Q: The target is a PilZ domain protein from Geotalea, possibly one domain of the full protein, and the binder is a 78-residue minibinder.

Target: MTNIVNDHEQRGKTRYTVRVAIFRGPDEKRLLQDYSINMSIGGLYIETSDLLPVDTILHVEFKLPGKEYPVACRAKVAWTNGPDSPKKAALPTGMGIQFLTLTIEDMHTIRDFLTHYDCVPTW

Starting design: QRPLTRREDVALFLLEHLKKKGDTEKFRKIRRYYRKLREGKDGELTEREKREARSIMFDFADENREEFMERRRAFAAQ

Predicted structure:
């Protein structure tokens, strides 16, 4: 019966190793640039020493490999991983962000990328 | 006169790269984008033009991550 249940481990908001340039800041004119560590349909983990408070609202831009145009949306800092008391010791200093204003088209773009690229799920 | 934004700084870095490679078409697209941003006339760019320029800039950043991070540090020191 184990084979019948294998599909369940692939569901939910699985995170994949994805290293792409991320522009983020208060608005599109005041941006810093960092790189992602991983991604899900709902968010990104960004490696950075410039941590922002949880619930901070951001403008975020990134482009997925093989896609024609970048994604731009609003996002929220959902959690931070500081150097002194990391919530996830296996991750470098950084923050997890949650997308807030993805269009349906952008959501499909992210889902298509994550399901069709040779991405390694993170644990 | 005014300090460069990060997006303008990236565009300048990319223009130098494109000139060395001889990629005339991408060079023209990024130069137009940079000039309009710098002059405060980015409202004259179509959404297609903005997306195309940004796509070229992201591809550059992903292909040149080490150099890009070095320039980011130099930009922050300004």
């Amino acid at each position: 019966m184990t084979n019948i249940v294998n599909d369940h481990e692939q569901r939910g908001k699985t995170r994949y190793t994805v290293r792409v340039a991320i522009f983020r800041g208060p608005d599109e004119k005041r941006l810093l640039q960092d790189y992602s560590i991983n991604m899900s349909i709902g968010g990104l983990y960004i490696e950075t020493s410039d941590l922002l408070p949880v619930d901070t609202i951001l403008h975020v831009e990134f482009k997925l490999p093989g896609k024609e145009y970048p994604v731009a949306c609003r996002a929220k800092v959902a959690w931070t991983n500081g150097p002194d008391s990391p919530k996830k010791a296996a991750l470098p200093t950084g923050m997890g962000i949650q997308f807030l204003t993805l269009t349906i088209e952008d959501m499909h773009t992210i889902r298509d990328f994550l399901t069709h690229y040779d991405c390694v799920p993170t644990w | 006169q005014r300090p460069l934004t990060r997006r303008e700084d990236v565009a300048l870095f990319l223009l130098e790269h494109l000139k060395k490679k001889g990629d005339t078409e991408k060079f023209r697209k990024i130069r137009r984008y940079y000039r309009k941003l710098r002059e405060g006339k980015d409202g004259e760019l179509t959404e297609r033009e903005k997306r195309e320029a940004r796509s070229i800039m992201f591809d550059f950043a992903d292909e040149n991550r080490e150099e890009f991070m070095e320039r980011r540090r130099a930009f922050a020191a300004q």

How does the binder sit?

A: Helices 3 and 4 lie against the target's strands and neighbouring loops, with helix 1 reaching in too. The binder's Phe58 rests among the target's Ala21, Phe23 and Pro70, helix 4 runs past the target's Tyr35, and salt bridges link the chains. Every structure and outcome here is a computed prediction about the interface, not a measurement.

Q: The first trial puts tyrosine in place of the binder's Arg51, which rests against the target's Tyr69 from helix 3. Is the variant predicted to bind more tightly?

A: No, about as tightly. Tyrosine keeps that contact, suggesting that the charge matters little. The starting design remains the running best.

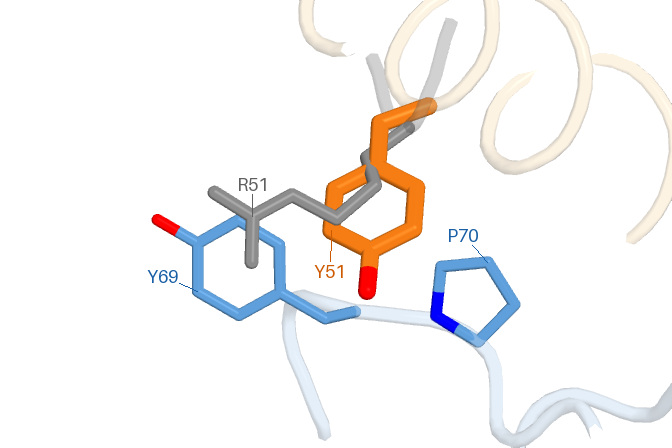
Tyrosine in place of Arg51 near the target's Tyr69 and Pro70, with the old side chain gray, the new one orange and target residues blue. The close-ups each come from a single predicted structure, whose polar contacts are dashed; only those that persist from model to model count as bonds in the text.

Q: Suppose we introduce isoleucine in place of Arg51 and lysine in place of Arg65, a helix 4 residue touching the target's Tyr35 near its like-charged Arg19. What happens to predicted binding?

A: Probably little change, so neither is kept. Ile51 still meets the target's Tyr69, and Lys65 lies against its Arg19 and Tyr35, so both seem adequate substitutes.

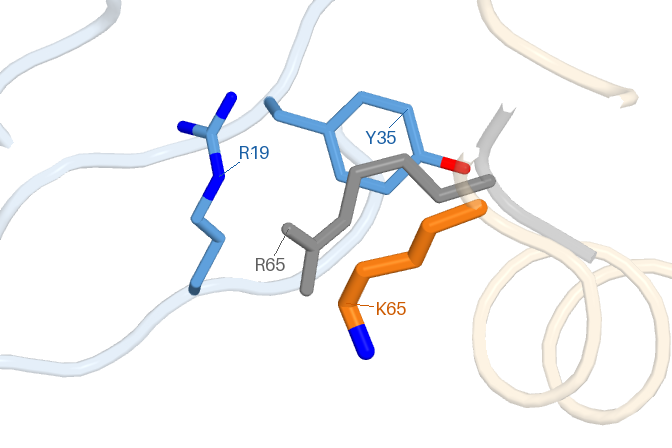
Lysine in place of Arg65, with the target's Arg19 and Tyr35.

Q: Next come arginine in place of Phe58 and arginine in place of Phe68. Phe58 contacts the target's Ala21, Phe23, Glu61, Phe62, Lys63 and Pro70; Phe68 grazes its Gln33 and Tyr35. Does this cost us binding?

A: Yes, a large loss is predicted, with no reliable placement of the binder. Forcing a charge into the largely nonpolar site around position 58 is a plausible cause, though either mutation could contribute.

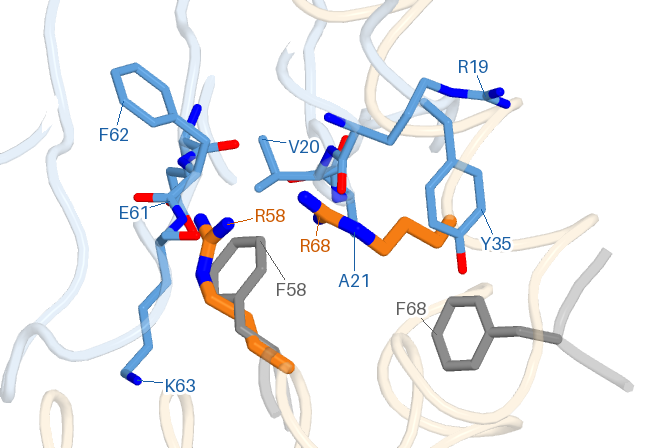
Arginine in place of Phe58 and of Phe68, laid onto the earlier pose, with the target's Ala21, Tyr35, Phe62 and Lys63.

Q: Ala61, on helix 3, hydrogen-bonds through its backbone to the target's Tyr35. Does arginine in place of Ala61 leave binding unchanged?

A: No, predicted binding falls sharply, and the pose becomes uncertain. This mutation alone is enough, perhaps because a long, charged side chain fits badly beside the target's nonpolar Ala21 and Phe23.

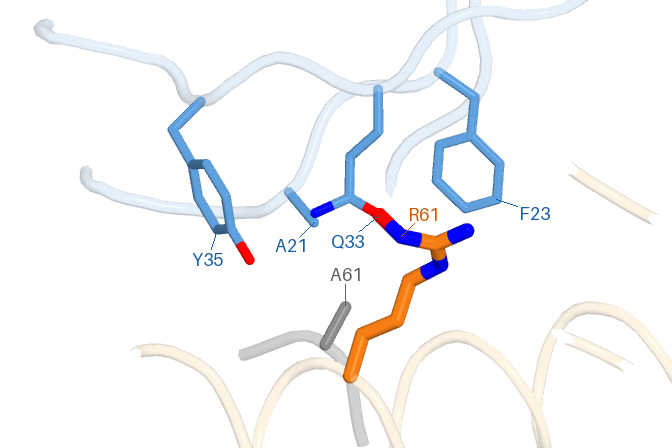
Arginine in place of Ala61, with the target's Ala21, Phe23, Gln33 and Tyr35.

Q: Arg65 and Met69 both lean on the target's Tyr35 from helix 4. Is proline in place of Arg65, with lysine in place of Met69, harmful or helpful?

A: Harmful, the prediction says, and it offers no dependable pose. Proline lacks a backbone NH and may distort the helix, but the two effects cannot be separated.

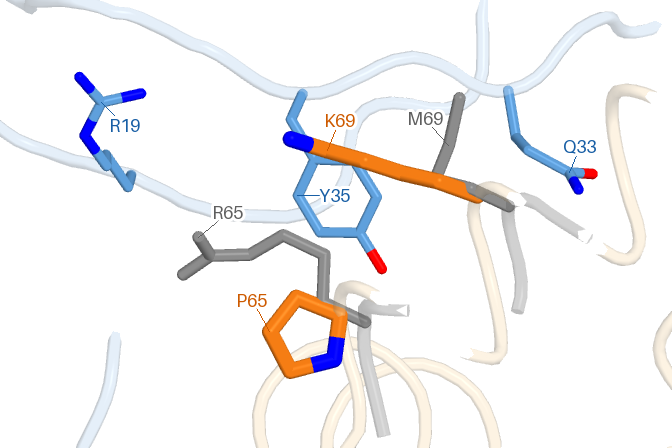
Proline in place of Arg65 and lysine in place of Met69, with the target's Arg19, Gln33 and Tyr35.

Q: Take lysine in place of Phe68, which brushes the target's Gln33 and Tyr35, and threonine in place of Arg72. Arg72 sits near the target's Arg24, rests on Gln33, hydrogen-bonds to its backbone and pairs with Asp34. Is binding tighter than in the running best?

A: No, it is predicted to be far weaker, with no settled pose. Threonine is short and uncharged, so cannot reproduce the salt bridge. Losing the ring at position 68 may matter too.

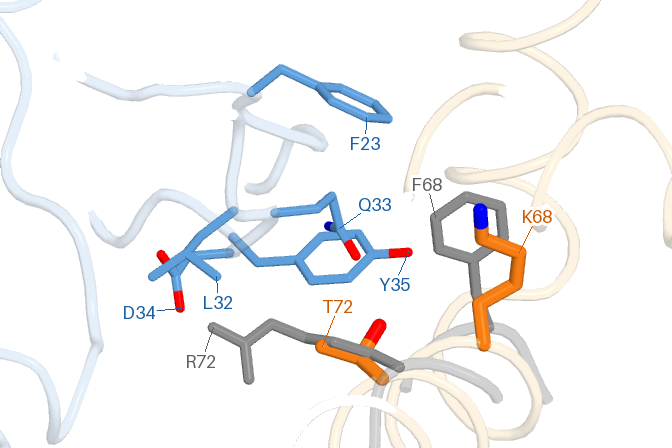
Threonine in place of Arg72 and lysine in place of Phe68, laid onto the earlier pose, with the target's Gln33, Asp34 and Tyr35.

Q: Suppose both residues leaning on the target's Tyr35 change again: tryptophan in place of Arg65 and threonine in place of Met69. What would binding do?

A: It would probably weaken. The model cannot place the binder with confidence, so the reason is open, though a bulky ring and a short, branched side chain may cover Tyr35 less well than two flexible ones.

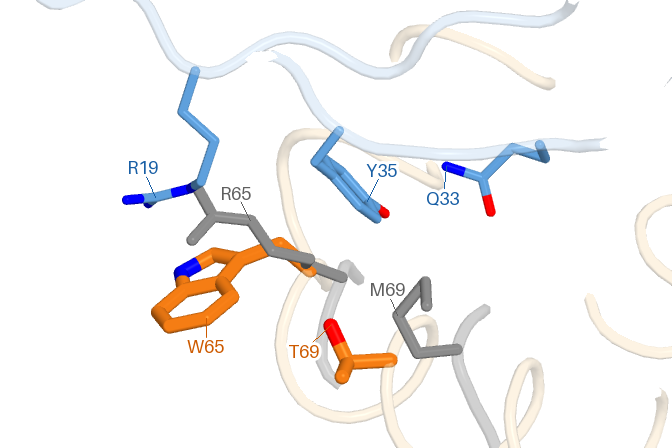
Tryptophan in place of Arg65 and threonine in place of Met69, with the target's Arg19, Gln33 and Tyr35.

Q: Does leucine in place of Phe58, the ring nestled among the target's Ala21, Phe23, Phe62 and Pro70, cost us anything?

A: No, it gains predicted binding and becomes the running best. Leucine keeps the ring's contacts except Pro70. The binder's Arg54 now reaches the target's Pro70 and Ala72, while its Arg7 trades a hydrogen bond to the target's Glu28 backbone for contact with Leu31. A smaller hydrophobic side chain may let the helix settle better.

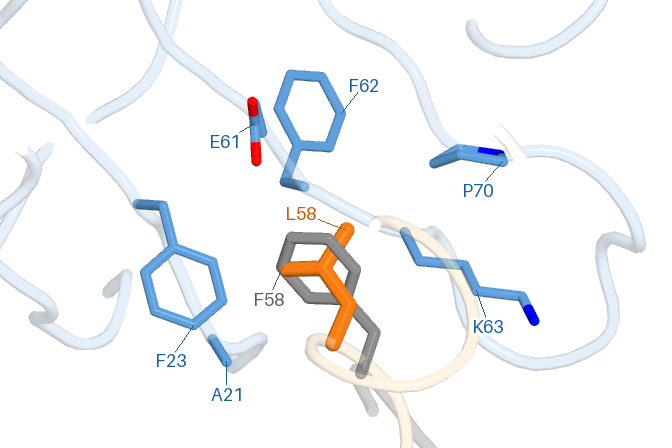
Leucine in place of Phe58, with the target's Ala21, Phe23, Phe62, Lys63 and Pro70.

Q: Now consider glutamine in place of Leu58, in that same site, with tryptophan in place of Ser55, which hydrogen-bonds to the target's Lys63 and touches Pro70. Is binding unchanged?

A: No, it drops steeply in the prediction, and no trustworthy pose emerges. Glutamine may bury a polar group, tryptophan may crowd the target's loop, or both.

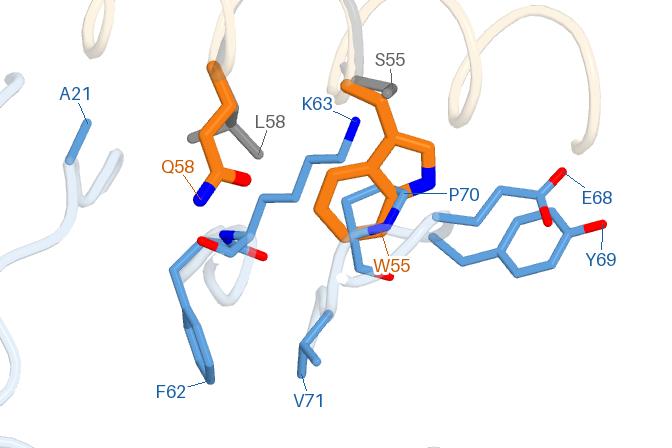
Glutamine in place of Leu58 and tryptophan in place of Ser55, laid onto the earlier pose, with the target's Ala21, Phe62, Lys63 and Pro70.

Q: Arg51 now touches the target's Tyr69 and Pro70, and Ala61 has its backbone bond to Tyr35. Is lysine in place of Arg51, with leucine in place of Ala61, harmful or helpful?

A: Helpful, by prediction, and the pair joins the running best. Leu61 keeps the backbone bond and adds contact with the target's Ala21, Phe23 and Gln33, while Lys51 retains only Tyr69. The binder's Arg7 regains its bond to the target's Glu28, and its Arg6 meets Gln33. Leucine filling nonpolar space that suited arginine poorly is a likely explanation, but it is not tested alone.

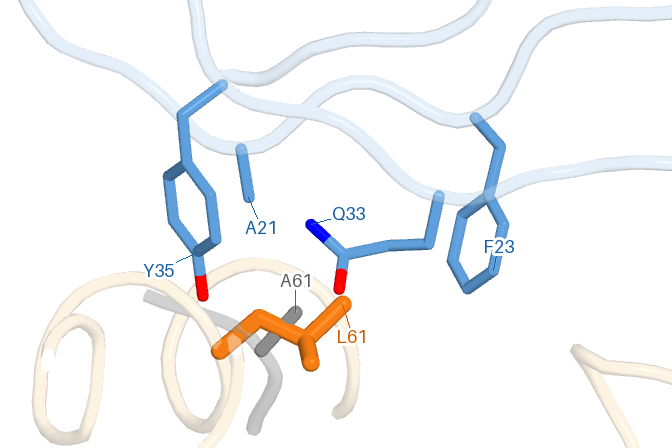
Leucine in place of Ala61, with the target's Ala21, Phe23, Gln33 and Tyr35.

Q: Val10, on helix 1, now only skims the target's Phe23. Does glutamate in place of Val10 bind more tightly than the running best?

A: No, much less tightly, according to the prediction. Glu10 hydrogen-bonds to the target's Gln33, but the binder's Arg7 loses its links to the target's Glu28 and Glu61, and the binder's Glu47 ends up near the like-charged Glu28. One new bond apparently cannot repay that disturbance.

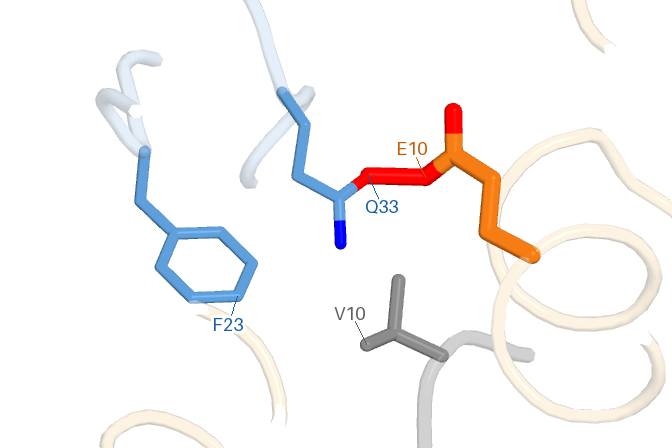
Glutamate in place of Val10, with the target's Phe23 and Gln33.

Q: Arg7 hydrogen-bonds to the target's Glu28 backbone and forms a salt bridge with its Glu61. Suppose we put histidine in place of Arg7. What follows for binding?

A: It is expected to weaken. His7 lies against the target's Phe23 and Leu31 but makes neither polar link, probably because it is shorter and mostly uncharged.

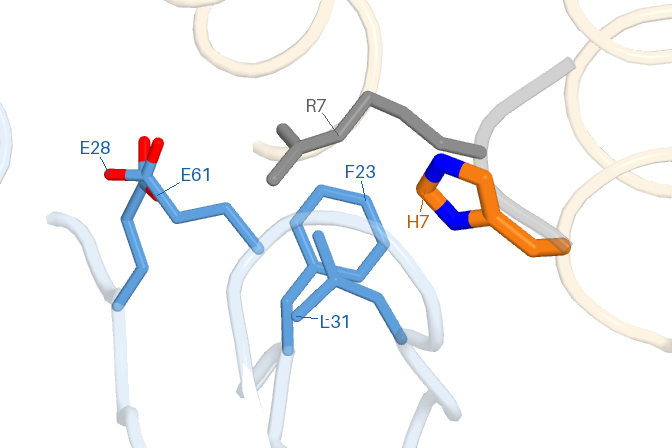
Histidine in place of Arg7, with the target's Phe23, Glu28, Leu31 and Glu61.

Q: Ser55 now hydrogen-bonds to the target's Lys63 and Glu68 backbone, and Met69 rests on its Tyr35. Does alanine in place of Ser55, with arginine in place of Met69, cost any binding?

A: No, predicted binding rises, and both enter the running best. Ala55 gives up the hydrogen bonds and nestles against the target's Lys63 and Pro70. Arg69 still covers the target's Tyr35 and adds a salt bridge to its Glu47. That bridge could help, as could alanine's preference for helices; neither mutation is isolated.

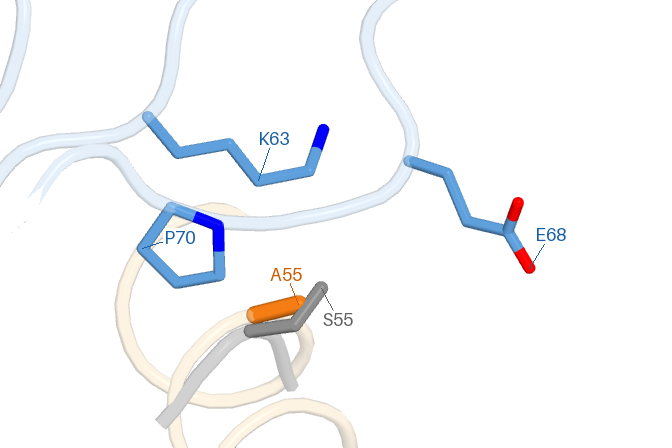
Alanine in place of Ser55, with the target's Lys63, Glu68 and Pro70.

Q: Leu61 contacts the target's Ala21, Phe23, Gln33 and Tyr35, while the binder's loop residue Asn64 grazes Tyr35. Does glutamine in place of Leu61, with tyrosine in place of Asn64, leave binding unchanged?

A: No, computed binding falls a long way, leaving the pose in doubt. As with arginine earlier, position 61 may resent a polar side chain, although Tyr64 could share the blame.

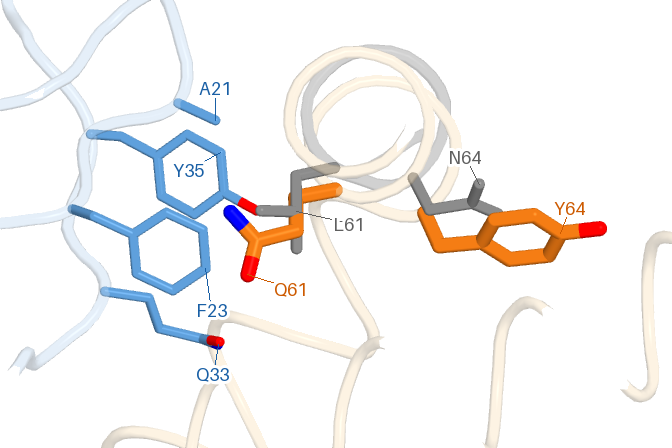
Glutamine in place of Leu61 and tyrosine in place of Asn64, with the target's Ala21, Phe23, Gln33 and Tyr35.

Q: Take asparagine in place of Arg7, the partner of the target's Glu28 and Glu61, and threonine in place of Glu52, which brushes its Tyr69 from helix 3. Harmful or helpful?

A: Very harmful, the prediction suggests. Asn7 only skims the target's Phe23 and Leu31, Thr52 makes no lasting contact, and the binder's Asp42 loses its salt bridge to the target's Lys29. Losing arginine's reach and charge probably contributes.

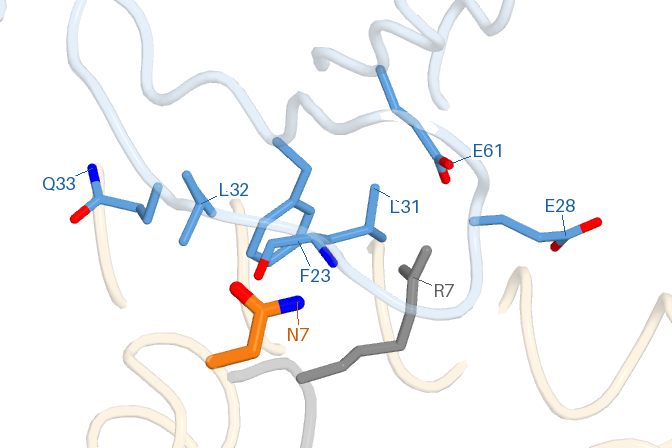
Asparagine in place of Arg7, with the target's Phe23, Glu28, Leu31 and Glu61.

Q: What about tyrosine in place of that same Arg7, with asparagine in place of Asp62, which hydrogen-bonds to the target's Ala21 backbone from helix 3? Is binding tighter than in the running best?

A: No, it is predicted to be weaker. Tyr7 touches the target's Phe23, Lys29 and Leu31, hydrogen-bonding to the backbone of the latter two. Asn62 keeps the Ala21 bond and adds another to the target's Lys63 backbone. These gains may not offset losing the Glu61 salt bridge and the bond from the binder's Arg65 to the target's Arg19 backbone.

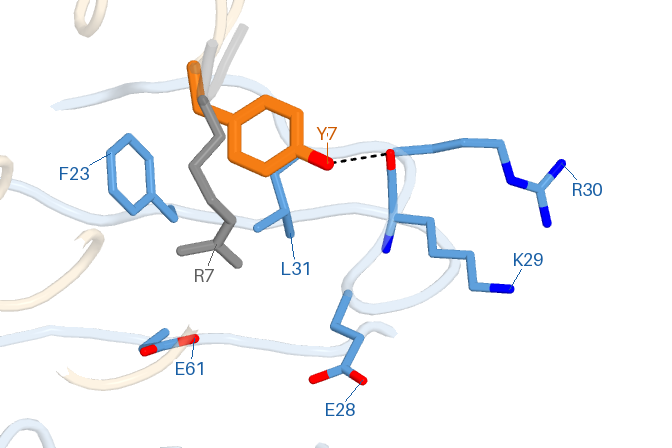
Tyrosine in place of Arg7, with the target's Phe23, Lys29, Leu31 and Glu61.

Q: Suppose we introduce isoleucine in place of Lys51, against the target's Tyr69, and histidine in place of Leu58, among its Ala21, Phe23, Phe62, Lys63 and Pro70. What happens?

A: Binding would probably weaken greatly, and the predicted pose is unreliable. Isoleucine at 51 was tolerated in an earlier pair, so suspicion falls on histidine's polar ring in a nonpolar site.

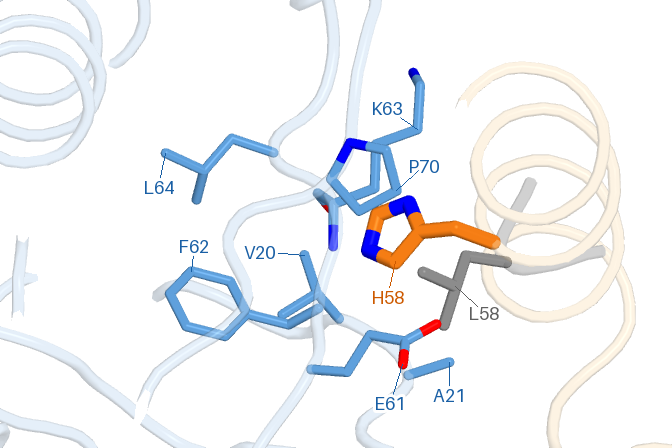
Histidine in place of Leu58, laid onto the earlier pose, with the target's Ala21, Phe62, Lys63 and Pro70.

Q: Does aspartate in place of Arg7, with leucine in place of Glu52, cost us binding? The arginine holds the target's Glu28 and Glu61, and the glutamate grazes its Tyr69.

A: Yes, a great deal of predicted binding is lost. Leu52 rests on the target's Tyr69 and Asp7 on its Phe23 and Leu31, but Arg7's links vanish, as does the salt bridge from the binder's Arg54 to the target's Glu28. A negative charge probably suits this acidic neighbourhood badly.

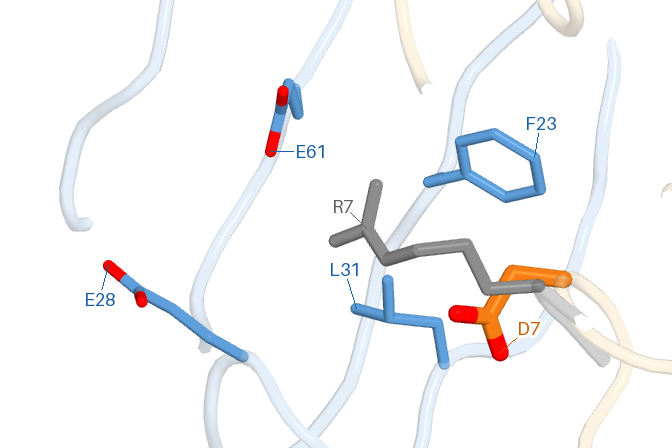
Aspartate in place of Arg7, with the target's Phe23, Glu28, Leu31 and Glu61.

Q: Which design is best overall?

A: The one carrying Lys51, Ala55, Leu58, Leu61 and Arg69. It is predicted to bind far better than the start, with a confidently modelled interface.

Final design: QRPLTRREDVALFLLEHLKKKGDTEKFRKIRRYYRKLREGKDGELTEREKKEARAIMLDFLDENREEFRERRRAFAAQ

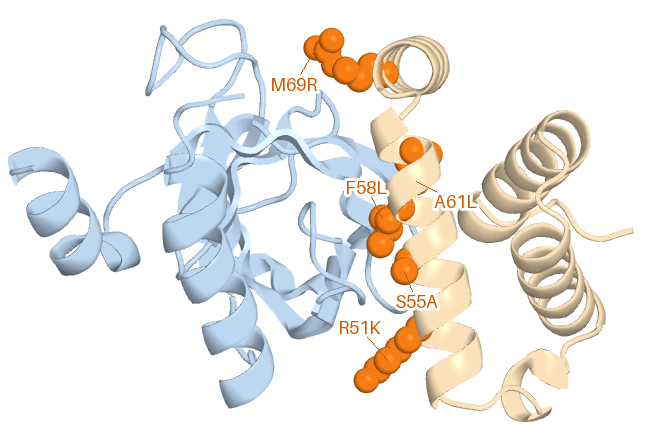
The whole final complex, with the target pale blue, the binder pale orange and side chains that differ from the start as orange spheres.

Q: So what does this target want from a binder?

A: The predictions favor a hydrophobic centre, with leucines at binder positions 58 and 61 over the target's Ala21 and Phe23, and a small alanine at 55 beside its Lys63 and Pro70. Around that they favor long, positive side chains facing the target's acids: Arg7 to Glu61, Arg54 to Glu28, Arg69 to Glu47 and Arg72 to Asp34. Helix 4 covers the target's Tyr35 with Arg65, Phe68 and Arg69, while position 51 tolerates varied chemistry.

They disfavor polar or charged side chains at 58 and 61, glutamate at 10, and every replacement tried for Arg7. Proline or tryptophan at 65, tryptophan at 55, positive charge at 68 and threonine at 72 also look risky, though each is seen only alongside another mutation.